A protein surface that mixes greasy side chains with charged and polar ones sets a binder two tasks at once: to cover the nonpolar atoms, and to compensate any polar group that it deprives of water. The viral histone-like protein of African swine fever virus offers such a surface, spread over helices, strands and loops.

The target sequence is: MSTKKKPTITKQELYSLVAADTQLNKALIERIFTSQQKIIQNALKHNQEVIIPPGIKFTVVTVKAKPARQGHNPATGEPIQIKAKPEHKAVKIRALKPVHDMLN

The starting design, a minibinder of 72 residues, is: MSKQEKRILEIIEDYTNRSIAIWAKFYKDVQKSGSYDLDTVLKFFEKAMDEQTMNTLKFLKALQKEMKKDNQ

In silico complex, binder last:
Amino acid sequence: MSTKKKPTITKQELYSLVAADTQLNKALIERIFTSQQKIIQNALKHNQEVIIPPGIKFTVVTVKAKPARQGHNPATGEPIQIKAKPEHKAVKIRALKPVHDMLN
Amino acid sequence: MSKQEKRILEIIEDYTNRSIAIWAKFYKDVQKSGSYDLDTVLKFFEKAMDEQTMNTLKFLKALQKEMKKDNQ
Repeated sequence: MSTKKKPTITKQELYSLVAADTQLNKALIERIFTSQQKIIQNALKHNQEVIIPPGIKFTVVTVKAKPARQGHNPATGEPIQIKAKPEHKAVKIRALKPVHDMLN
Repeated sequence: MSKQEKRILEIIEDYTNRSIAIWAKFYKDVQKSGSYDLDTVLKFFEKAMDEQTMNTLKFLKALQKEMKKDNQ
């Protein structure tokens, strides 16, 4: 028998273990948590502000496209080519007080 | 406060502290990556939500076990 450490338990394994231990329906457990994750991810994709207690505020911003251009290496002064960057979404994250206090 | 109430409060406190730690790790992981693009943040978010789901299920299991002691 192998003594190899089991890596990370999967969500499916956890759903099954909790269902068996609690005698709750596995499909119900999975449905609740999948829906929660989908709703939050969808909110972020639609440029919404999302707060997840205890600890993070997300604010989604759209970053404007930037064309390719020539710049200068500030250390050497030599010309460099700065790549074009398409419009994209970025996320500001802010630690709420309980998380901020733990990181401090 | 009854013995059961103390145990329930400890279960709630453990859940709360693990939640704070999960989101603190998420914050540090995003910060360490150096990228705040939505796709990158969503990758770290998915990992954090998996950990938080595990924490919530462990919490529900601990509460249910505690309530069963009183019914038996």

Nothing here is measured, since structures and binding effects alike are computational predictions. The binder's first helix lies against target residues including Pro54, Ile56, Ile93 and Met102. A connecting loop meets target Val91, and the second helix runs past target Phe58, Phe33 and Leu14. Each step makes one replacement in the incumbent, the best design so far, and is judged against it.

The first step is p.Thr53Leu, in the second helix, where threonine rests against target Phe33. With this replacement, the binder may well bind less avidly, by prediction, and the starting design stays. The variant cannot be placed reliably on the target, so its contacts are unknown. Leucine may be too long for the space.

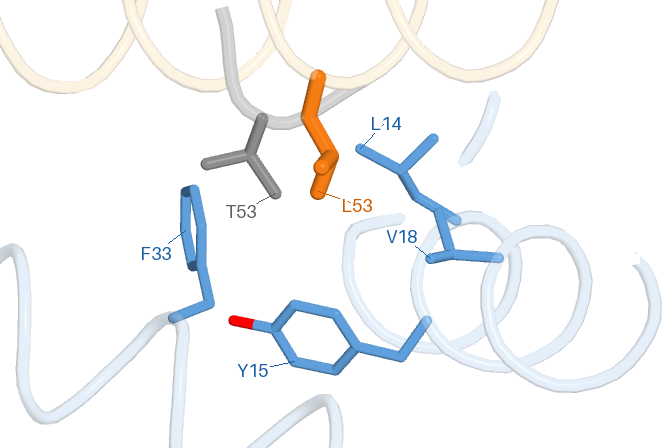
The p.Thr53Leu site, with the old side chain in gray, the new one in orange, and target Leu14, Tyr15, Val18 and Phe33 in blue. In every panel, a dashed line is a polar contact in that particular model; a bond that most other predictions lack is treated as absent in the text.

Further along that helix, p.Gln64Ser replaces a glutamine that touches target Thr22 and hydrogen-bonds to its backbone. Modelled binding rises, and the variant becomes the incumbent. Serine lies against target Asp21, which also gains a salt bridge to binder Lys68. The shorter side chain may make room for that pairing of charges.

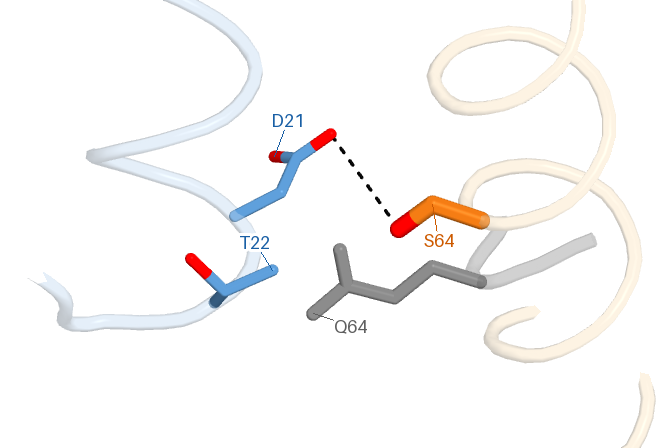
The p.Gln64Ser site, with target Asp21 and Thr22.

In the first helix, p.Phe26Leu alters a ring seated among target Ile56, Phe58 and Ile93. The binder's predicted hold loosens greatly, and phenylalanine stays. No dependable bound arrangement emerges. Leucine is also nonpolar, so the likely deficit is the reach and flat face of the ring.

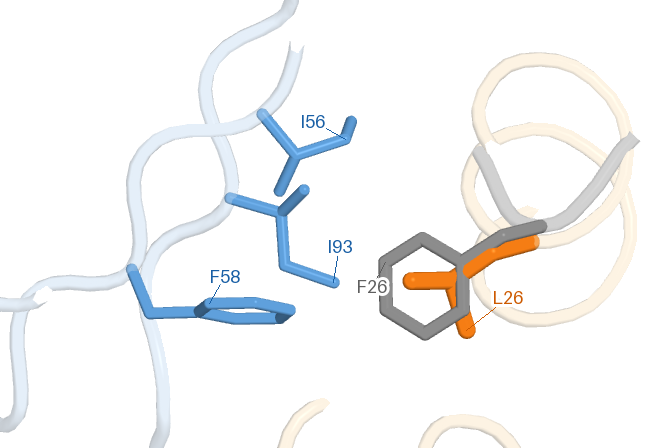
The p.Phe26Leu site, with target Ile56, Phe58 and Ile93.

The replacement p.Ile20Leu exchanges isomers where the first helix meets target Pro54, Pro98, Val99 and Met102. It appears to impair predicted binding severely and is dropped. Leucine reaches the same partners, but contacts shift elsewhere: binder Ala21 leaves target Met102, for example, while binder Trp23 gains target Pro54. Moving the side chain's branch point may disturb the seating of the helix, although the contacts hardly explain so large a loss.

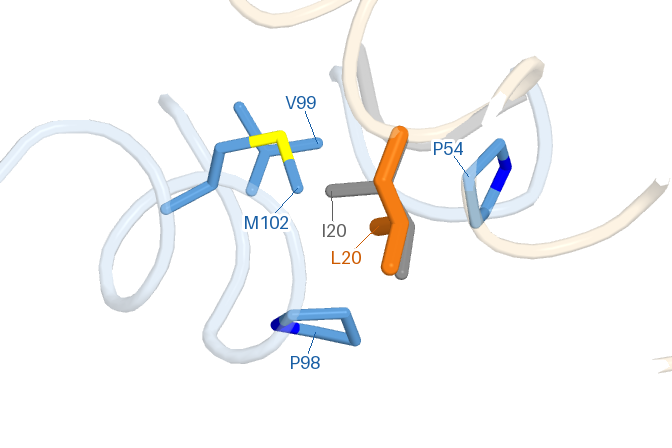
The p.Ile20Leu site, with target Pro54, Pro98, Val99 and Met102.

Next door, p.Ser19Trp replaces a small polar residue lying against target Pro54. The binder is expected to bind far less avidly, and serine stays. The modelling yields no trustworthy complex. A reasonable inference is that the helix passes too close to the target loop to admit an indole ring.

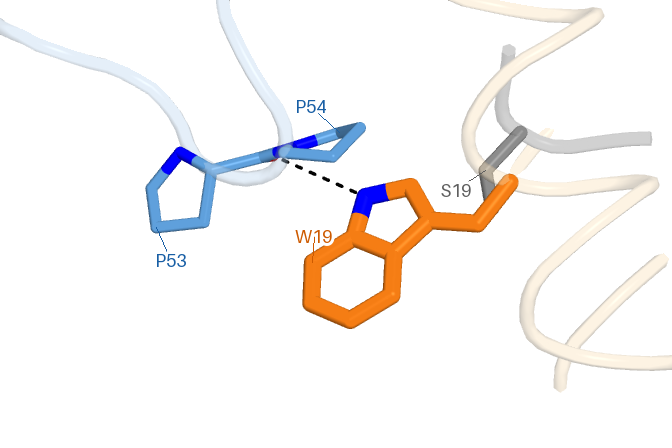
The p.Ser19Trp site, with target Pro53 and Pro54.

In the second helix, p.Lys61Leu changes a lysine that touches target Leu17. Computed binding rises, and Leu61 joins Ser64 in the incumbent. Leucine keeps target Leu17 and adds Val18 and Asp21, while binder Ser64 packs less closely against that aspartate. A branched hydrocarbon probably covers this largely nonpolar patch better than a flexible chain ending in a charge.

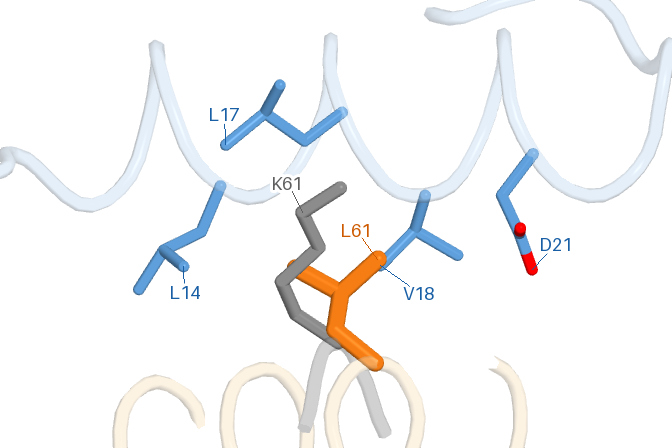
The p.Lys61Leu site, with target Leu14, Leu17, Val18 and Asp21.

The replacement p.Lys28Arg concerns a first-helix lysine leaning on target Leu103. The predicted hold is essentially unchanged, so the incumbent keeps lysine. Arginine touches the same leucine, presumably because either residue can offer the hydrocarbon stem beneath its positive charge.

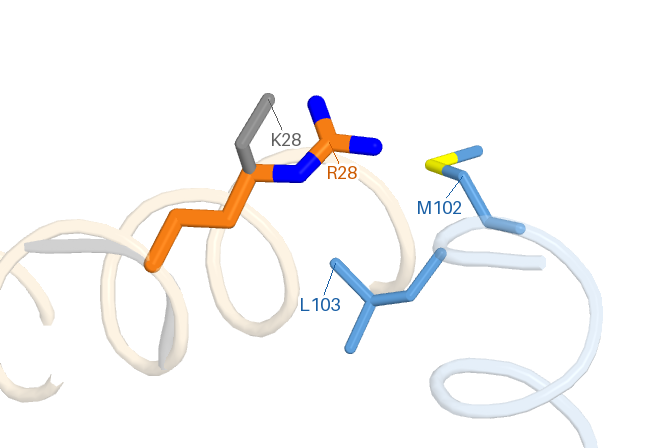
The p.Lys28Arg site, with target Met102 and Leu103.

With p.Ile20Asn, an amide replaces the hydrocarbon facing target Pro54, Pro98, Val99 and Met102. This appears to impair modelled binding greatly, and isoleucine stays. The variant has no reliable placement. Asparagine lacks the shape of isoleucine and would probably shed water here without finding good hydrogen-bond partners in return.

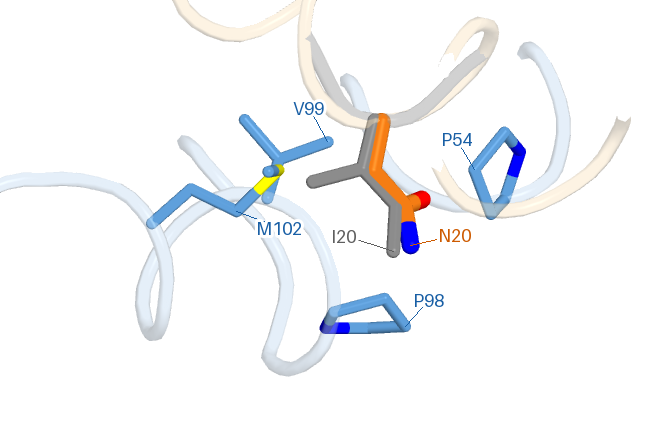
The p.Ile20Asn site, with target Pro54, Pro98, Val99 and Met102.

The step p.Ser64Gln restores the starting residue where serine now hydrogen-bonds to target Asp21. By prediction, the binder may well bind less avidly, and serine is retained. Glutamine also bonds to Asp21 and rests against it. Although some contacts appear elsewhere, binder Thr53, Met54 and Leu57 lose target Lys11, Leu14 and Val18, respectively. The longer side chain may displace the helix, consistent with the earlier preference for serine.

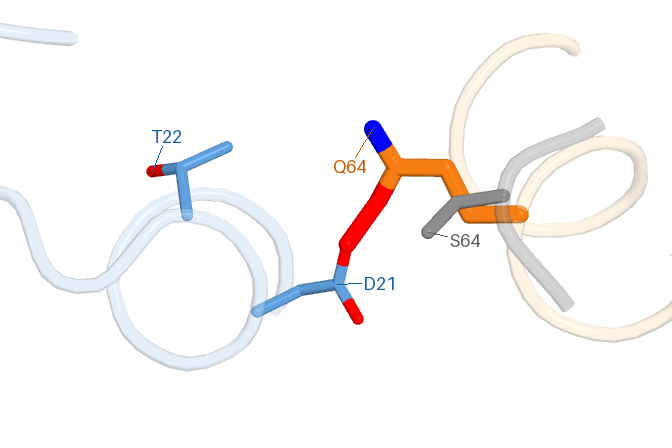
The p.Ser64Gln site, with target Asp21 and Thr22.

In the second helix, p.Glu46Ser replaces a glutamate hydrogen-bonded to target Gln41. Modelled binding holds about steady, and the replacement is not carried forward. Serine bonds to target Gln37 instead. One polar contact seems to substitute for another, with little need for the negative charge.

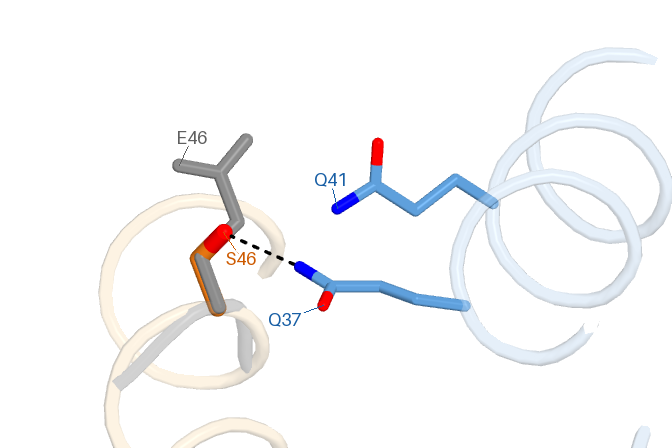
The p.Glu46Ser site, with target Gln37 and Gln41.

The replacement p.Thr53Val acts on a threonine that, in this incumbent, touches target Lys11, Tyr15 and Phe33. The computed hold is much the same, and threonine stays. Valine keeps the aromatic partners but loses Lys11. Because valine resembles threonine in size and branching, whereas leucine fares worse, compact shape seems to matter more than the hydroxyl.

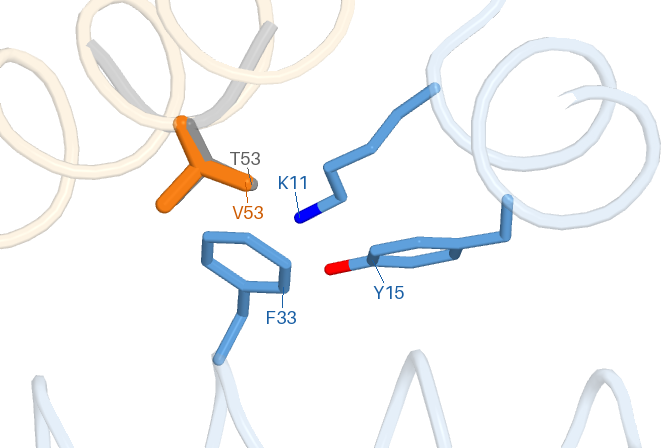
The p.Thr53Val site, with target Lys11, Tyr15 and Phe33.

Back in the first helix, p.Ala24Phe enlarges a side chain lying against target Met102 and Leu103. It appears to impair predicted binding severely and is set aside. The ring keeps those partners and adds target Val99, but binder Ala21 loses target Met102 and binder Lys28 loses target Leu103. The ring probably props the helix away, gaining contact at its neighbors' expense.

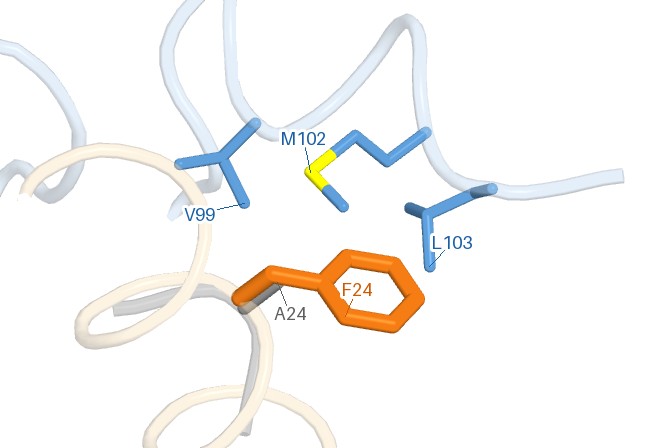
The p.Ala24Phe site, with target Val99, Met102 and Leu103.

At the same position, p.Ala24Met puts a flexible chain where alanine meets target Met102 and Leu103. The binder is expected to bind far less avidly, and alanine stays. Methionine retains these partners, yet binder Ala21 again parts from target Met102. Since a rigid ring and a pliable chain both fare badly, volume is the likely difficulty.

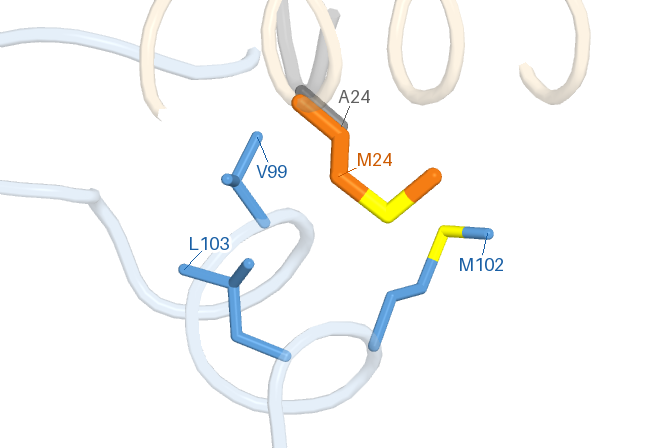
The p.Ala24Met site, with target Val99, Met102 and Leu103.

The replacement p.Ile20Leu now recurs in a binder carrying Leu61, with isoleucine still facing target Pro54, Pro98, Val99 and Met102. Computed binding drops sharply, and the incumbent stands. As before, leucine keeps the same partners while binder Ala21 loses target Met102. The repetition supports a requirement for isoleucine's particular shape, beyond its nonpolar character.

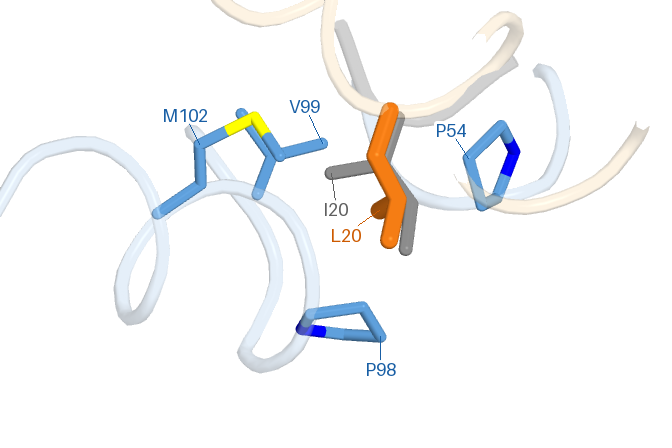
The p.Ile20Leu site, shown with target Pro54, Pro98, Val99 and Met102.

With p.Tyr27Ile, a branched aliphatic group replaces a first-helix ring spanning target Ile56, Ile93, Arg94, Ala95 and Leu103. The predicted hold loosens greatly, and tyrosine stays. Isoleucine keeps all these partners but Arg94, while binder Ala21 and Ala24 both lose target Met102. The long, flat ring may help seat the whole helix as well as filling its own site.

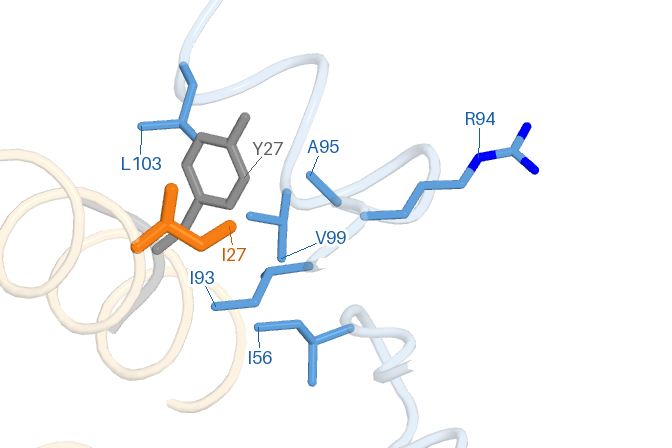
The p.Tyr27Ile site, with target Ile56, Ile93, Arg94, Ala95, Val99 and Leu103.

In the second helix, p.Met54Lys changes a methionine resting on target Lys11 and Leu14. It appears to impair modelled binding slightly and is not kept. Lysine reaches the same residues. Its stem may imitate methionine, with a small cost for bringing a positive charge near the target's lysine and leucine.

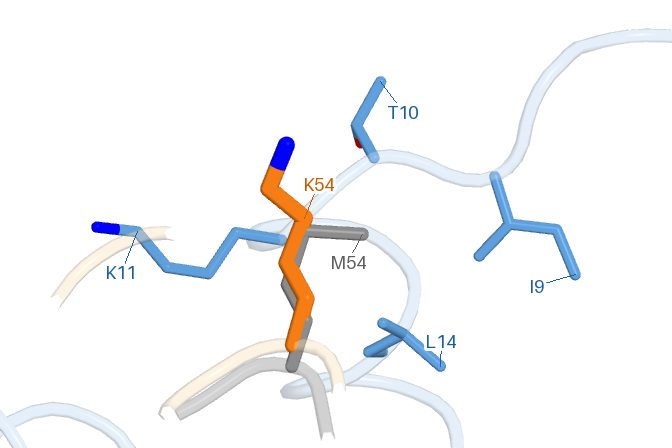
The p.Met54Lys site, with target Ile9, Thr10, Lys11 and Leu14.

Earlier in that helix, p.Phe45Leu replaces a ring in contact with target Ile40, Gln41 and Ile52. By prediction, the binder may well bind more avidly, and Leu45 enters the incumbent. Leucine trades those partners for target Phe58. Binder Trp23 gains target Pro54, binder Leu42 gains target Leu44, and a hydrogen bond involving backbone links binder Glu46 to target Gln37. The smaller side chain may let the surrounding surfaces settle together.

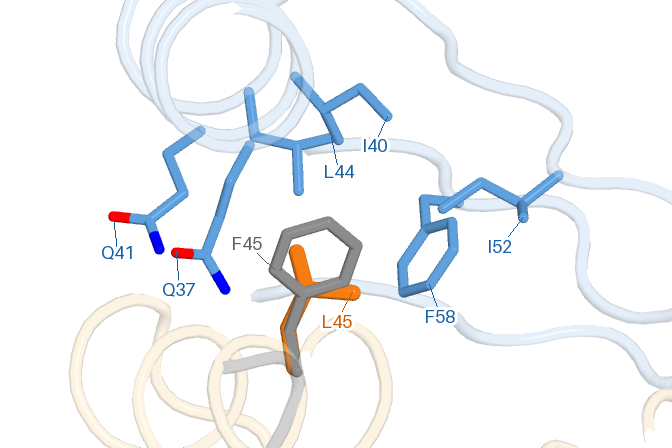
The p.Phe45Leu site, with target Gln37, Ile40, Gln41, Leu44, Ile52 and Phe58.

In the connecting loop, p.Tyr36Lys alters a residue that lies on target Ile93 and pairs, backbone to backbone, with target Val91. The modelled hold loosens, and tyrosine stays. The backbone hydrogen bond survives, but the contact with Ile93 disappears, as does that between binder Leu45 and target Phe58. The ring probably supplies nonpolar cover that backbone pairing cannot.

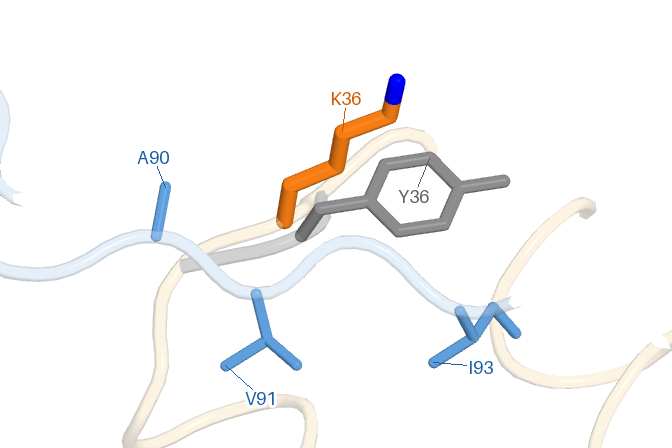
The p.Tyr36Lys site, with target Ala90, Val91 and Ile93.

The best design of the series is p.Phe45Leu/p.Lys61Leu/p.Gln64Ser. It is predicted to bind far better than the starting design, and its interface is modelled with confidence.

Its sequence is: MSKQEKRILEIIEDYTNRSIAIWAKFYKDVQKSGSYDLDTVLKFLEKAMDEQTMNTLKFLLALSKEMKKDNQ

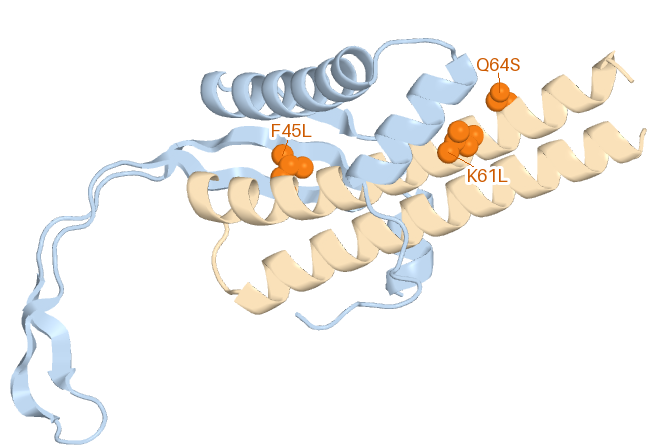
The whole final complex, with the target in pale blue, the binder in pale orange, and the side chains that differ from the start as orange spheres.

The predictions favor a binder whose nonpolar side chains match this target closely in shape. On the first helix, that means isoleucine at position 20, against target Pro54, Pro98, Val99 and Met102, and the aromatic rings of binder Phe26 and Tyr27 over target Ile56 and Ile93. Binder positions 19 and 24 are best left small. In the loop, binder Tyr36 combines backbone pairing with side-chain packing.

On the second helix, the predictions favor leucine over phenylalanine at 45, a compact threonine or valine at 53, and leucine at 61 against target Leu17 and Val18. Methionine has a slight edge over lysine at 54. Serine is preferred to glutamine at 64, where it joins binder Lys68 in engaging target Asp21. Binder positions 28 and 46 tolerate the alternatives tried.

The changes to avoid, by these predictions, are bulk at binder positions 19 and 24, a reshaped or polar side chain at 20, leucine at 53, and loss of the ring at 26, 27 or 36. Added hydrocarbon alone is a poor guide, since a favored side chain seems to be one that fills its own place while leaving its neighbors seated on the target.